Engineer: The target is the bacterial ribonuclease P protein component: MTKTPLMLRAAKDFAALQHSDRSRSDRLLVARFVSNGLDRTRFGISTGRRVGGAVVRNRIRRRVREGLRALVPRFVPGWDVLLVVRPASSTASQAELAQALERLLHKGGALQGEGIPR

The starting antibody Fv, numbered sequentially along each chain, is: VH: EVQLVESGGDLVKPGGSLKLSCAASGFTGSTFYMSWVRQTPDKRLEWVATIFSSGSSTYYPDTVKGRFTISRDNAKNTLYLQMSSLKSEDTAMYYCTRTDVKDRLFQFYFDYWGQGTSVTVSS VL: NIMMTQSPSSLAVSAGEKVTMNCKSSQSHADDIFGKKNRAWYQQKPGQSPKLLIYWASTRASGVPDRFTGSGSGTDFTLTISSVQTEDLAVYYCHQAYNPVSSTFGGGTKLEIK

Computed backbone of the complex, before any changes:
């Protein structure tokens, strides 16, 4: 188990998530899920122009990764997850962002409450 | 044709240990998640362990966590369940099962089951 | 944990009769619009291991006769046998698996033929 969330790299993996019908959303984020057949869960982070300029988008990506980092011990393996950042995230606190990540990943089946991963 | 053949079930005393095996054929095990499910004498089905494709991730319900260890040898296409600190409530028929994860769908039903191997824990 | 409640626990019918059995789950994430993909039914004939009968709530597994119909959504799912045959003597289990490590079964419905 690592302290750093695994990130999606291949364009084909992002494409599979764009139209997934397993989706959870709130004011800050949309989370889309597909099973990946692996022993791990991987994340992509998508930001659009409505979130802000390049500096703002890079900052929010870093904040999302930091929020995911706190959850690494609780990930259920076997998911590819696309996190689509909504404009409200650019002005949200880190606590609000962390809560949104936790709630959406739990509702999507990628997060366990009290399990101890190996 | 997919086959799952369990072995290693036996009569053991409380506190004892036992290792179950499941020989898989007709498919490449490394593209499937594998699980053990037990059926108690009252005919209830209970999930007891899941191991992910490479064998690096394993999960258990609280009822067996810390006492059971699932493992796999993908080169031999074989699944194992090491059981220790056995209790009378572990008495059951133990089935080897698989979950097809190749299609990038969230589908976690058990598509094939072995014939089972019987474990009895009795003094 | 998601609990699965099956009803009835047992029933006896004559060959040719229609049978309906029910399965209800306890939790909301099993209730979402994608909950059908988390649901399956298994048939276990006497002396045999369980066999996949229905997956995705309503899709018959290969070789399953069309008299078996799965349906439902949300928390409430049913298995119907439109005209019971003598070989349908079995215990039927519903199953949910919301993710790879969250898997629970109903208590079973035993079907007997008079």
């Amino acid at each position: 188990m690592t302290k750093t969330p695994l990130m999606l790299r291949a364009a084909k993996d992002f494409a599979a998530l764009q139209h997934s019908d397993r989706s959870r959303s709130d004011r800050l984020l949309v989370a889309r899920f597909v099973s990946n057949g692996l022993d791990r869960t991987r994340f992509g982070i998508s930001t659009g122009r409505r979130v802000g300029g390049a500096v703002v988008r890079n900052r929010i990506r870093r904040r999302v990764r930091e929020g995911l980092r706190a959850l690494v011990p609780r990930f259920v393996p076997g998911w590819d997850v696309l996190l689509v950042v909504r404009p409200a995230s650019s002005t949200a606190s880190q606590a609000e962002l962390a809560q949104a990540l936790e709630r959406l990943l739990h509702k999507g089946g990628a997060l366990q409450g009290e399990g101890i991963p190996r | 044709e997919v086959q799952l053949v369990e072995s290693g079930g036996d009569l053991v005393k409380p506190g004892g240990s036992l290792k179950l095996s499941c020989a898989a054929s007709g498919f490449t095990g490394s593209t499937f998640y594998m699980s053990w499910v037990r059926q108690t004498p009252d005919k209830r089905l209970e999930w007891v362990a899941t191991i992910f494709s490479s064998g690096s991730s394993t999960y258990y319900p609280d009822t067996v966590k810390g006492r059971f260890t699932i493992s796999r040898d993908n080169a031999k296409n074989t699944l194992y369940l090491q059981m220790s600190s056995l209790k009378s409530e572990d008495t059951a028929m133990y089935y080897c099962t698989r979950t097809d994860v190749k299609d990038r769908l969230f589908q976690f039903y058990f598509d094939y089951w072995g014939q089972g191997t019987s474990v009895t824990v009795s003094s | 944990n998601i609990m699965m409640t099956q009803s009835p626990s047992s029933l006896a019918v004559s060959a040719g009769e229609k049978v309906t059995m029910n399965c209800k789950s306890s939790q909301s994430h099993a209730d979402d619009i994608f909950g059908k993909k988390n649901r399956a039914w298994y048939q276990q004939k006497p002396g045999q291991s369980p066999k996949l009968l229905i997956y995705w709530a309503s899709t018959r597994a290969s070789g399953v006769p069309d008299r078996f119909t799965g349906s439902g959504s949300g928390t409430d799912f049913t298995l119907t046998i439109s005209s019971v045959q003598t070989e349908d003597l079995a215990v039927y289990y519903c199953h949910q698996a919301y993710n790879p490590v969250s898997s629970t079964f109903g208590g079973g419905t035993k079907l007997e033929i008079k």

Analyst: All structures and outcomes here are computed predictions, untested by experiment.

Engineer: Suppose the starting design acquires heavy-chain Y33L, F52I and R104N. Y33 contacts target G37 and L38, F52 rests against target D39 and P77, and R104 forms salt bridges with target D13 and D80. Which way would binding move?

Analyst: Sharply downward, by the prediction. The variant has no reliable pose, so its contacts are unknown. Losing two aromatic rings and a paired charge could each contribute.

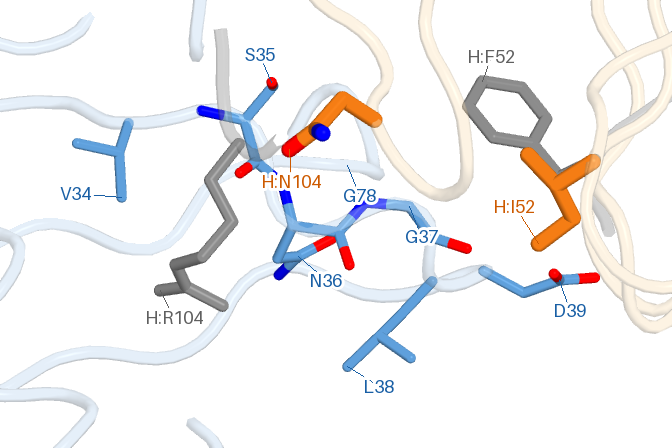
Heavy-chain R104N and F52I are overlaid on the parent's pose near target S35, G37 and D39, with old side chains gray, new ones orange and target residues blue. Only one of the repeated predictions is pictured each time, with dashes for its possible hydrogen bonds; the description keeps to bonds found in a majority of the models.

Engineer: How do heavy-chain Y33Q, Y59V and R104E look for binding? Y59 lies against target P77.

Analyst: Very poor; predicted binding deteriorates greatly, and no dependable pose emerges. Glutamate would bring a negative charge toward target D13 and D80, plausibly turning attraction into repulsion.

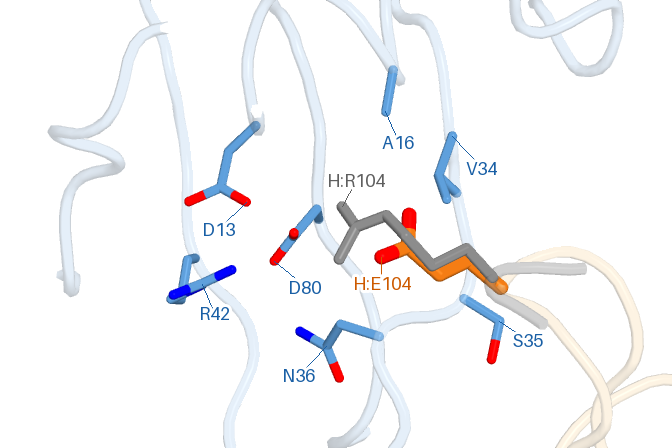
Heavy-chain R104E is shown with target D13, R42 and D80.

Engineer: Is there an affinity gain from heavy-chain F52W and R104K with light-chain Y98Q? Y98 hydrogen-bonds to target R22, R24 and K107 and covers target G108 and G109.

Analyst: No, predicted affinity falls steeply, and the placement is uncertain. Lysine keeps the charge but lacks arginine's broad, hydrogen-bonding guanidinium group. That may matter, though either other mutation could be responsible.

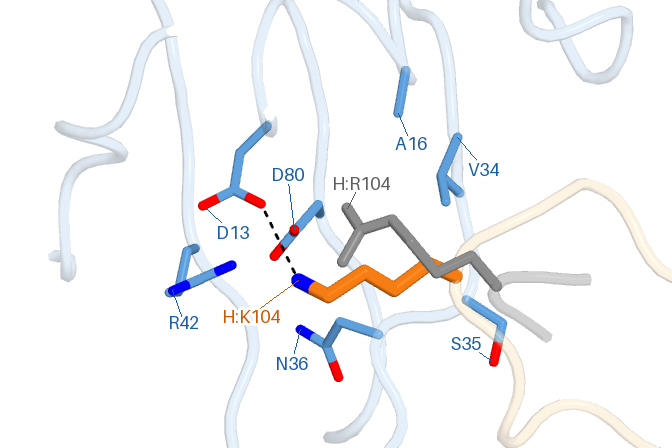
Heavy-chain R104K appears beside target D13, S35 and D80.

Engineer: Would heavy-chain T99I and L105G with light-chain I33D hurt binding? Only L105 has a steady contact, from its backbone to target S35.

Analyst: No, they are predicted to help, and this variant becomes the parent. Heavy-chain G105 adds a backbone-to-backbone hydrogen bond with target S35, and light-chain D33 forms a salt bridge with target R24. Heavy-chain I99 makes no lasting contact, while heavy-chain Y33 and R104 gain hydrogen bonds to the backbones of target G37 and S35, respectively. Glycine's flexibility may let the loop settle against the target's strand, but the new charge pair could matter as much.

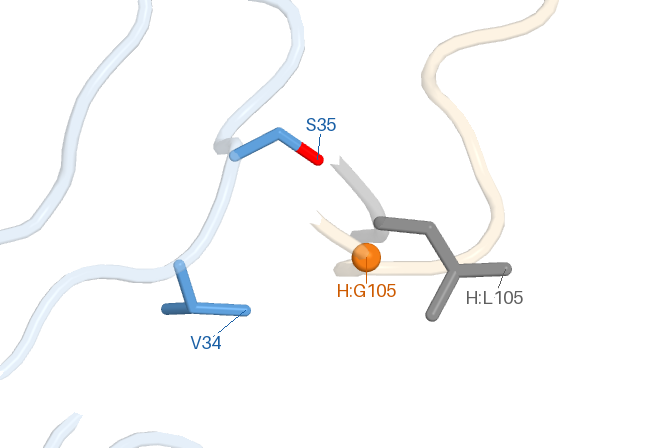
Heavy-chain L105G is shown with target V34 and S35.

Engineer: With heavy-chain S57D and light-chain K36R and Y98R, is the binder stronger or weaker? S57 grazes target D39 and P77, K36 has no steady partner, and Y98 still bonds to target R22, R24 and K107.

Analyst: Much weaker in the prediction, with no trustworthy pose. Like charges may be at fault: aspartate would sit near target D39, and light-chain R98 near several basic target residues.

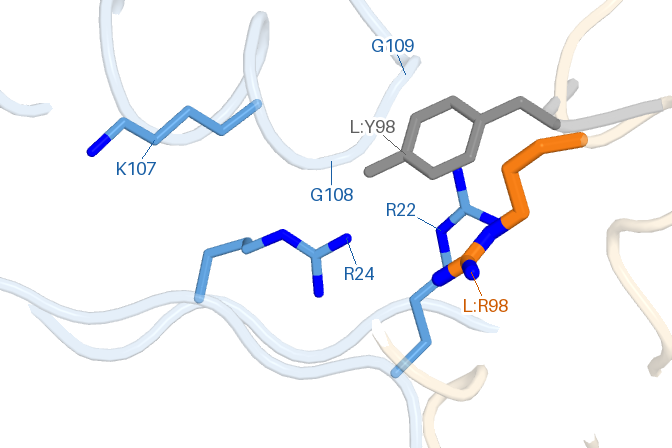
Light-chain Y98R is overlaid on the parent's pose near target R22, R24 and K107.

Engineer: Would heavy-chain V101R with light-chain F34R and Y98S make the binder better? V101 sits against target G37, and F34 just brushes target R24.

Analyst: Probably not; predicted binding is worse. Heavy-chain R101 hydrogen-bonds to target S35, and light-chain R34 bonds to the backbone of target S20 but approaches the like-charged target R32. Light-chain S98 hardly reaches the target, and neighboring N99 loses its packing with target W79 and its bond to target G109. These costs may outweigh the gains, which include new salt bridges to target D21 and R22.

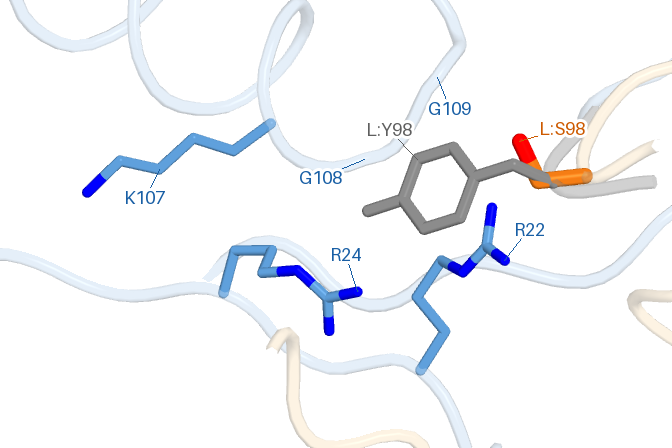
Light-chain Y98S is shown with target R22, R24 and G109.

Engineer: If the parent takes heavy-chain F52T, G55Y and F106Y, where does binding go? F52 and the G55 backbone both meet target D39, while F106 contacts target D21, R22 and W79.

Analyst: Far downward, the prediction says, with no settled pose. The CDR-H2 loop surrounds target D39 with hydrogen bonds, and replacing its glycine or removing its phenyl ring might disturb that arrangement.

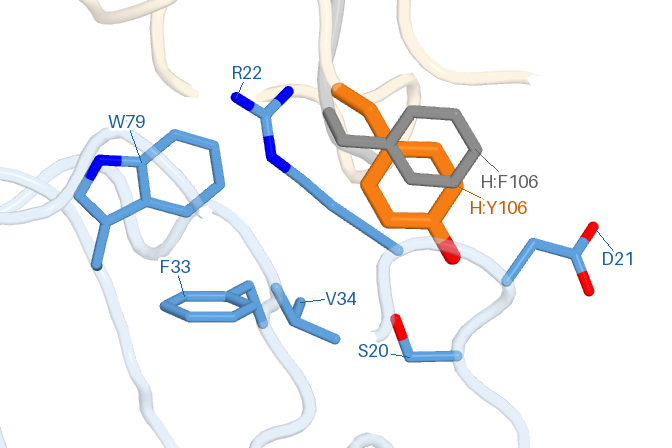
Heavy-chain F106Y appears with target D21, R22 and W79.

Engineer: How do heavy-chain Y33N and F108M look alongside light-chain Y98W? Y33 bonds to the backbones of target G37 and L38, and F108 leans on target S35 and W79.

Analyst: Poor; computed binding drops a long way, and the contacts cannot be assigned. Asparagine may be too short to reach tyrosine's partners, although all three mutations alter contacting rings.

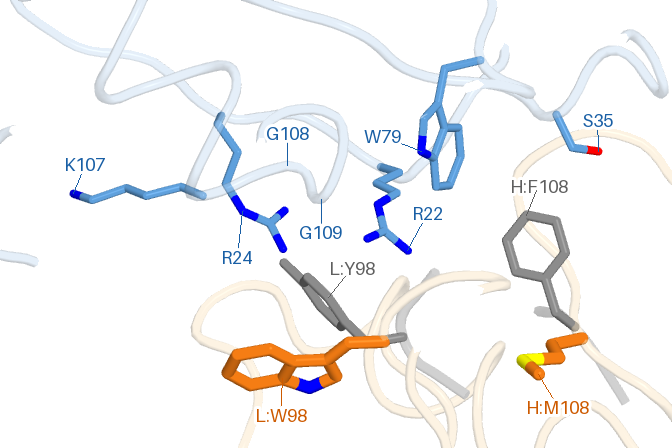
Light-chain Y98W and heavy-chain F108M are overlaid on the parent's pose near target R22, S35 and W79.

Engineer: Do heavy-chain F52V and G105F with light-chain Y98F raise affinity? G105 pairs with the backbone of target S35, F52 covers target P77, and Y98 bonds to target R24 and K107.

Analyst: No, modelled affinity is far lower, without a credible pose. A bulky residue at heavy-chain 105 may prevent the backbone pairing, which the original leucine also lacks. The effects of the other two mutations cannot be separated out.

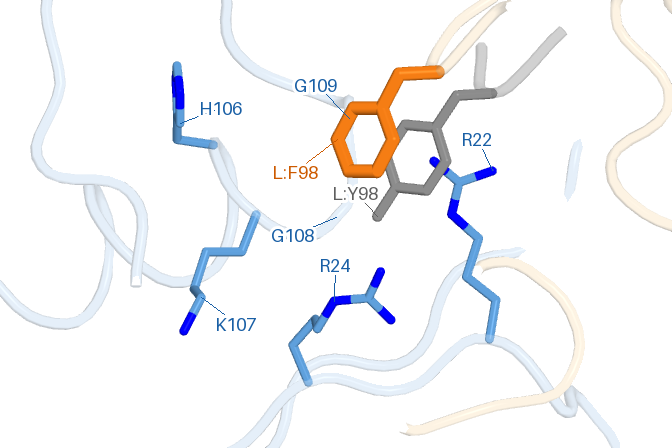
Light-chain Y98F is shown with target R22, K107 and G109.

Engineer: Would heavy-chain V101Y, R104L and F108Y hurt? V101 touches target G37, R104 bridges target D13 and D80, and F108 meets target S35 and W79.

Analyst: Yes, they are predicted to hurt badly, leaving the pose unresolved. Leucine cannot form salt bridges. Asparagine, glutamate and lysine at heavy-chain 104 also accompany large losses, which suggests arginine matters, though none is tested alone.

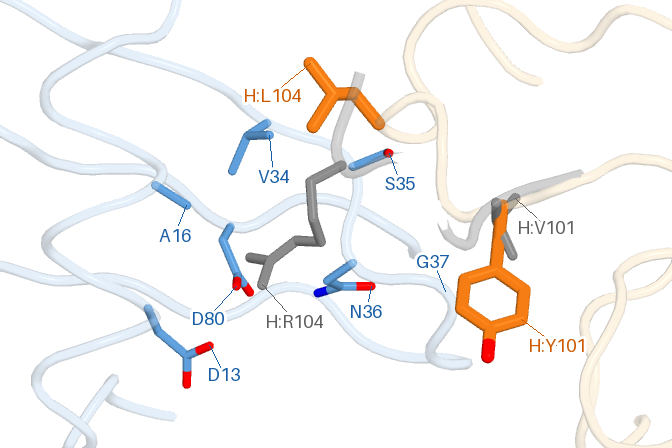
Heavy-chain R104L and V101Y are overlaid on the parent's pose near target D13, G37 and D80.

Engineer: Would light-chain N38D and Y98L give a stronger or weaker binder? N38 has no steady contact, whereas Y98 lies against target R22 and G109 and bonds to target R24 and K107.

Analyst: Stronger in the prediction, and both mutations carry forward. Light-chain D38 forms a salt bridge with target R22. Light-chain L98 keeps the backbone bond to target R22 and the packing against target G109, and light-chain F34 gains contact with target D21. Tyrosine's side-chain hydrogen bonds disappear, as does a bridge from light-chain D31 to target R24. The new charge pair may more than cover those losses.

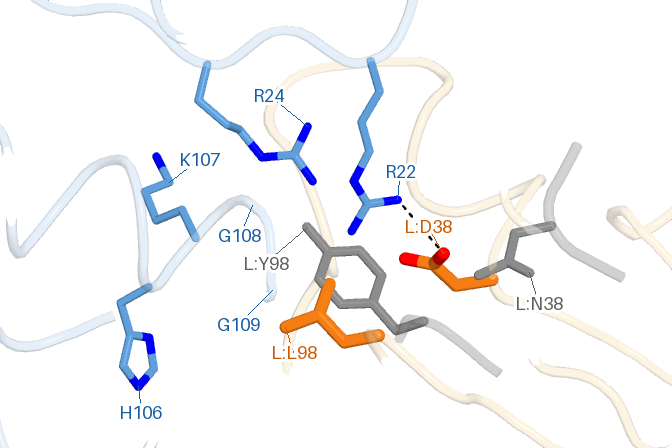
Light-chain Y98L and N38D are shown with target R22, R24 and G109.

Engineer: Would heavy-chain S57Y and light-chain K37P improve this parent? S57 skims target D39 and P77, and K37 forms a salt bridge with target D21.

Analyst: Probably not; the prediction is far worse, with no clear pose. Proline removes the charge and restricts the backbone, so it may reshape CDR-L1. The tyrosine could also fit poorly.

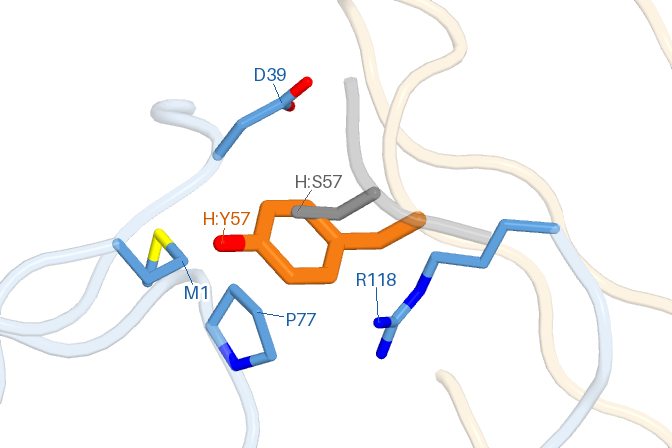
Heavy-chain S57Y appears with target D39 and P77.

Engineer: Suppose the parent acquires heavy-chain S57R and T58S with light-chain L98F. S57 makes only that glancing contact, T58 has no steady one, and L98 rests on target G109. Which way does binding move?

Analyst: Upward, by the prediction, making this the new parent. Heavy-chain R57 lies against target D39 and P77, while heavy-chain S58 has no steady partner. Light-chain F98 covers target G108 as well as G109. Heavy-chain R104 gains contact with target V34, and light-chain F34 loses target D21. Broader packing is the likely benefit. It also suggests that the earlier variant containing light-chain Y98F suffers mainly from its heavy-chain mutations, although the parents differ.

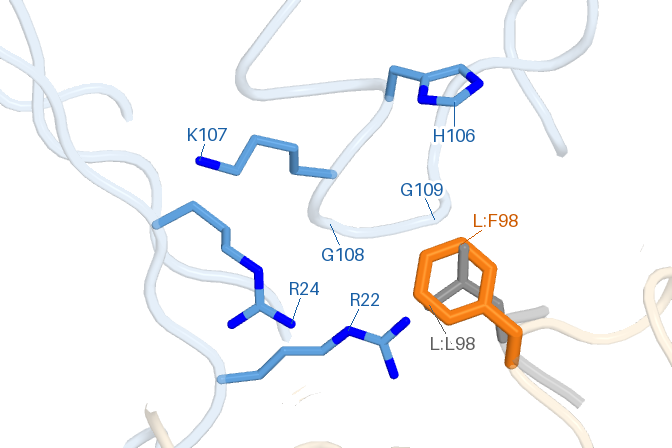
Light-chain L98F is shown with target R22, G108 and G109.

Engineer: How do heavy-chain T31K, V101F and F106V look? T31 has no steady contact, V101 meets target G37, and F106 lies against target R22 and W79.

Analyst: Poor; predicted binding declines. In the heavy chain, K31 finds no steady partner, and F101 keeps target G37 and gains a backbone bond to target S35 as D103 loses one. Heavy-chain V106 touches and bonds to target R22 but no longer reaches target W79, which may be the main cost.

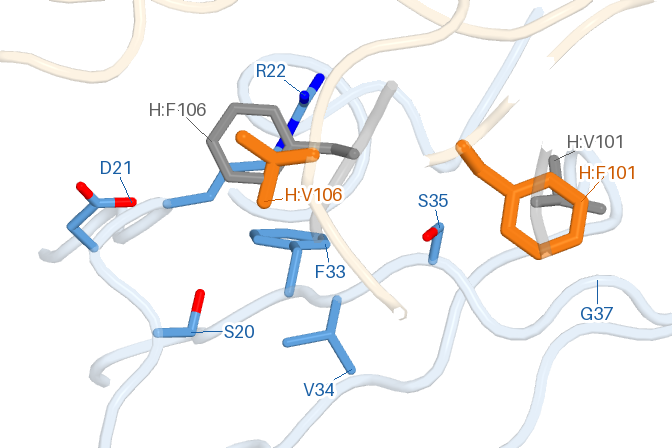
Heavy-chain F106V and V101F appear with target R22, S35 and G37.

Engineer: Is there an affinity gain if heavy-chain V101F and F106V come with R57S instead? R57 rests against target D39 and P77.

Analyst: No, predicted affinity is far below the parent's. Heavy-chain F101 contacts target S35 and G37, V106 again misses target W79, and S57 scarcely touches the arginine's partners. Light-chain D32 also loses its bridge to target R24. The larger drop hints that heavy-chain R57 helps, though this variant also lacks T31K.

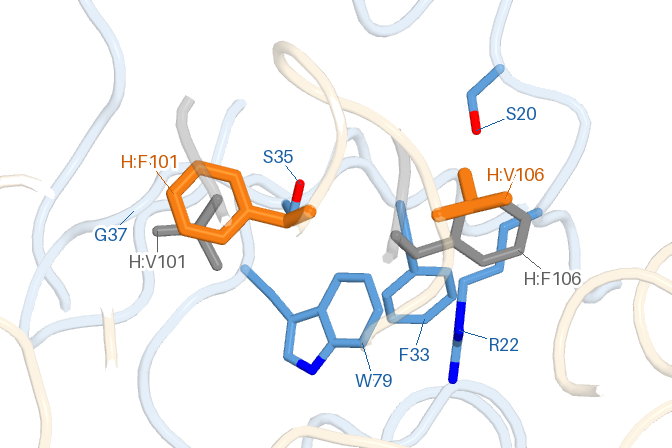
Heavy-chain F106V and V101F are shown with target R22, G37 and W79.

Engineer: Would heavy-chain S53W and Y59R with light-chain F34M hurt binding? S53 hydrogen-bonds to target G37 and D39, Y59 lies against target P77 and Q112, and F34 rests on target R22 and R24.

Analyst: Yes, they are predicted to hurt severely, and the pose is too uncertain to show new contacts. Tryptophan may crowd the loop around target D39, and the two lost rings could add to the cost.

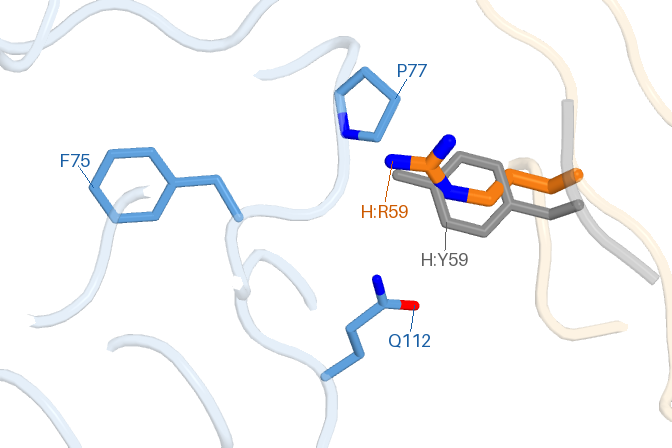
Heavy-chain Y59R is shown with target F75, P77 and Q112.

Engineer: Which design is best overall?

Analyst: The one carrying heavy-chain S57R, T58S, T99I and L105G with light-chain I33D, N38D and Y98F. It is predicted to bind far better than the start, with moderate confidence in its interface.

Its sequence is: VH: EVQLVESGGDLVKPGGSLKLSCAASGFTGSTFYMSWVRQTPDKRLEWVATIFSSGSRSYYPDTVKGRFTISRDNAKNTLYLQMSSLKSEDTAMYYCTRIDVKDRGFQFYFDYWGQGTSVTVSS VL: NIMMTQSPSSLAVSAGEKVTMNCKSSQSHADDDFGKKDRAWYQQKPGQSPKLLIYWASTRASGVPDRFTGSGSGTDFTLTISSVQTEDLAVYYCHQAFNPVSSTFGGGTKLEIK

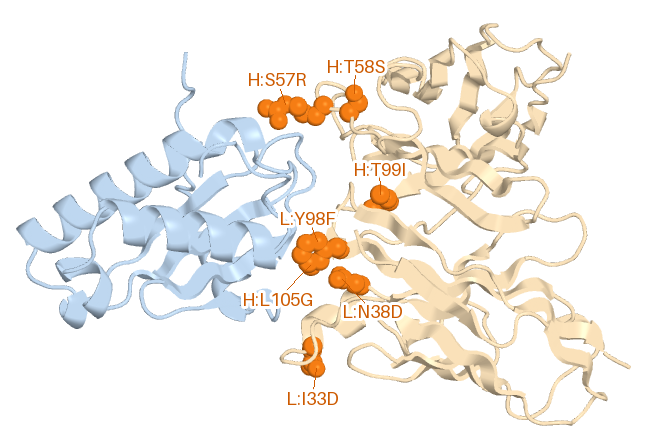
The final complex shows the target in pale blue and the binder in pale orange, with side chains that differ from the start as orange spheres.

Engineer: What does this target want from a binder?

Analyst: In the heavy chain, the predictions favor R104 between target D13 and D80, and glycine at 105 for backbone pairing with target S35. They favor small residues at heavy-chain 53 to 56, hydrogen-bonding to target D39, with heavy-chain F52, R57 and Y59 gathered around target P77. Rings also suit heavy-chain 33, against target G37 and L38, and heavy-chain 106 and 108, against target W79.

In the light chain, they favor leucine or phenylalanine at 98 over target G109, with N99 beside target V76 and W79, and K37 paired with target D21. Acidic CDR-L1 residues appear to suit target R22 and R24, although the pairing shifts: the final design bridges target R24 through light-chain D32, with no steady bridge from D33 or D38.

The predictions argue against placing like charges together, adding bulk at heavy-chain 105, or removing the heavy chain's contacting rings. Because every variant combines mutations, each preference at a single position remains an inference.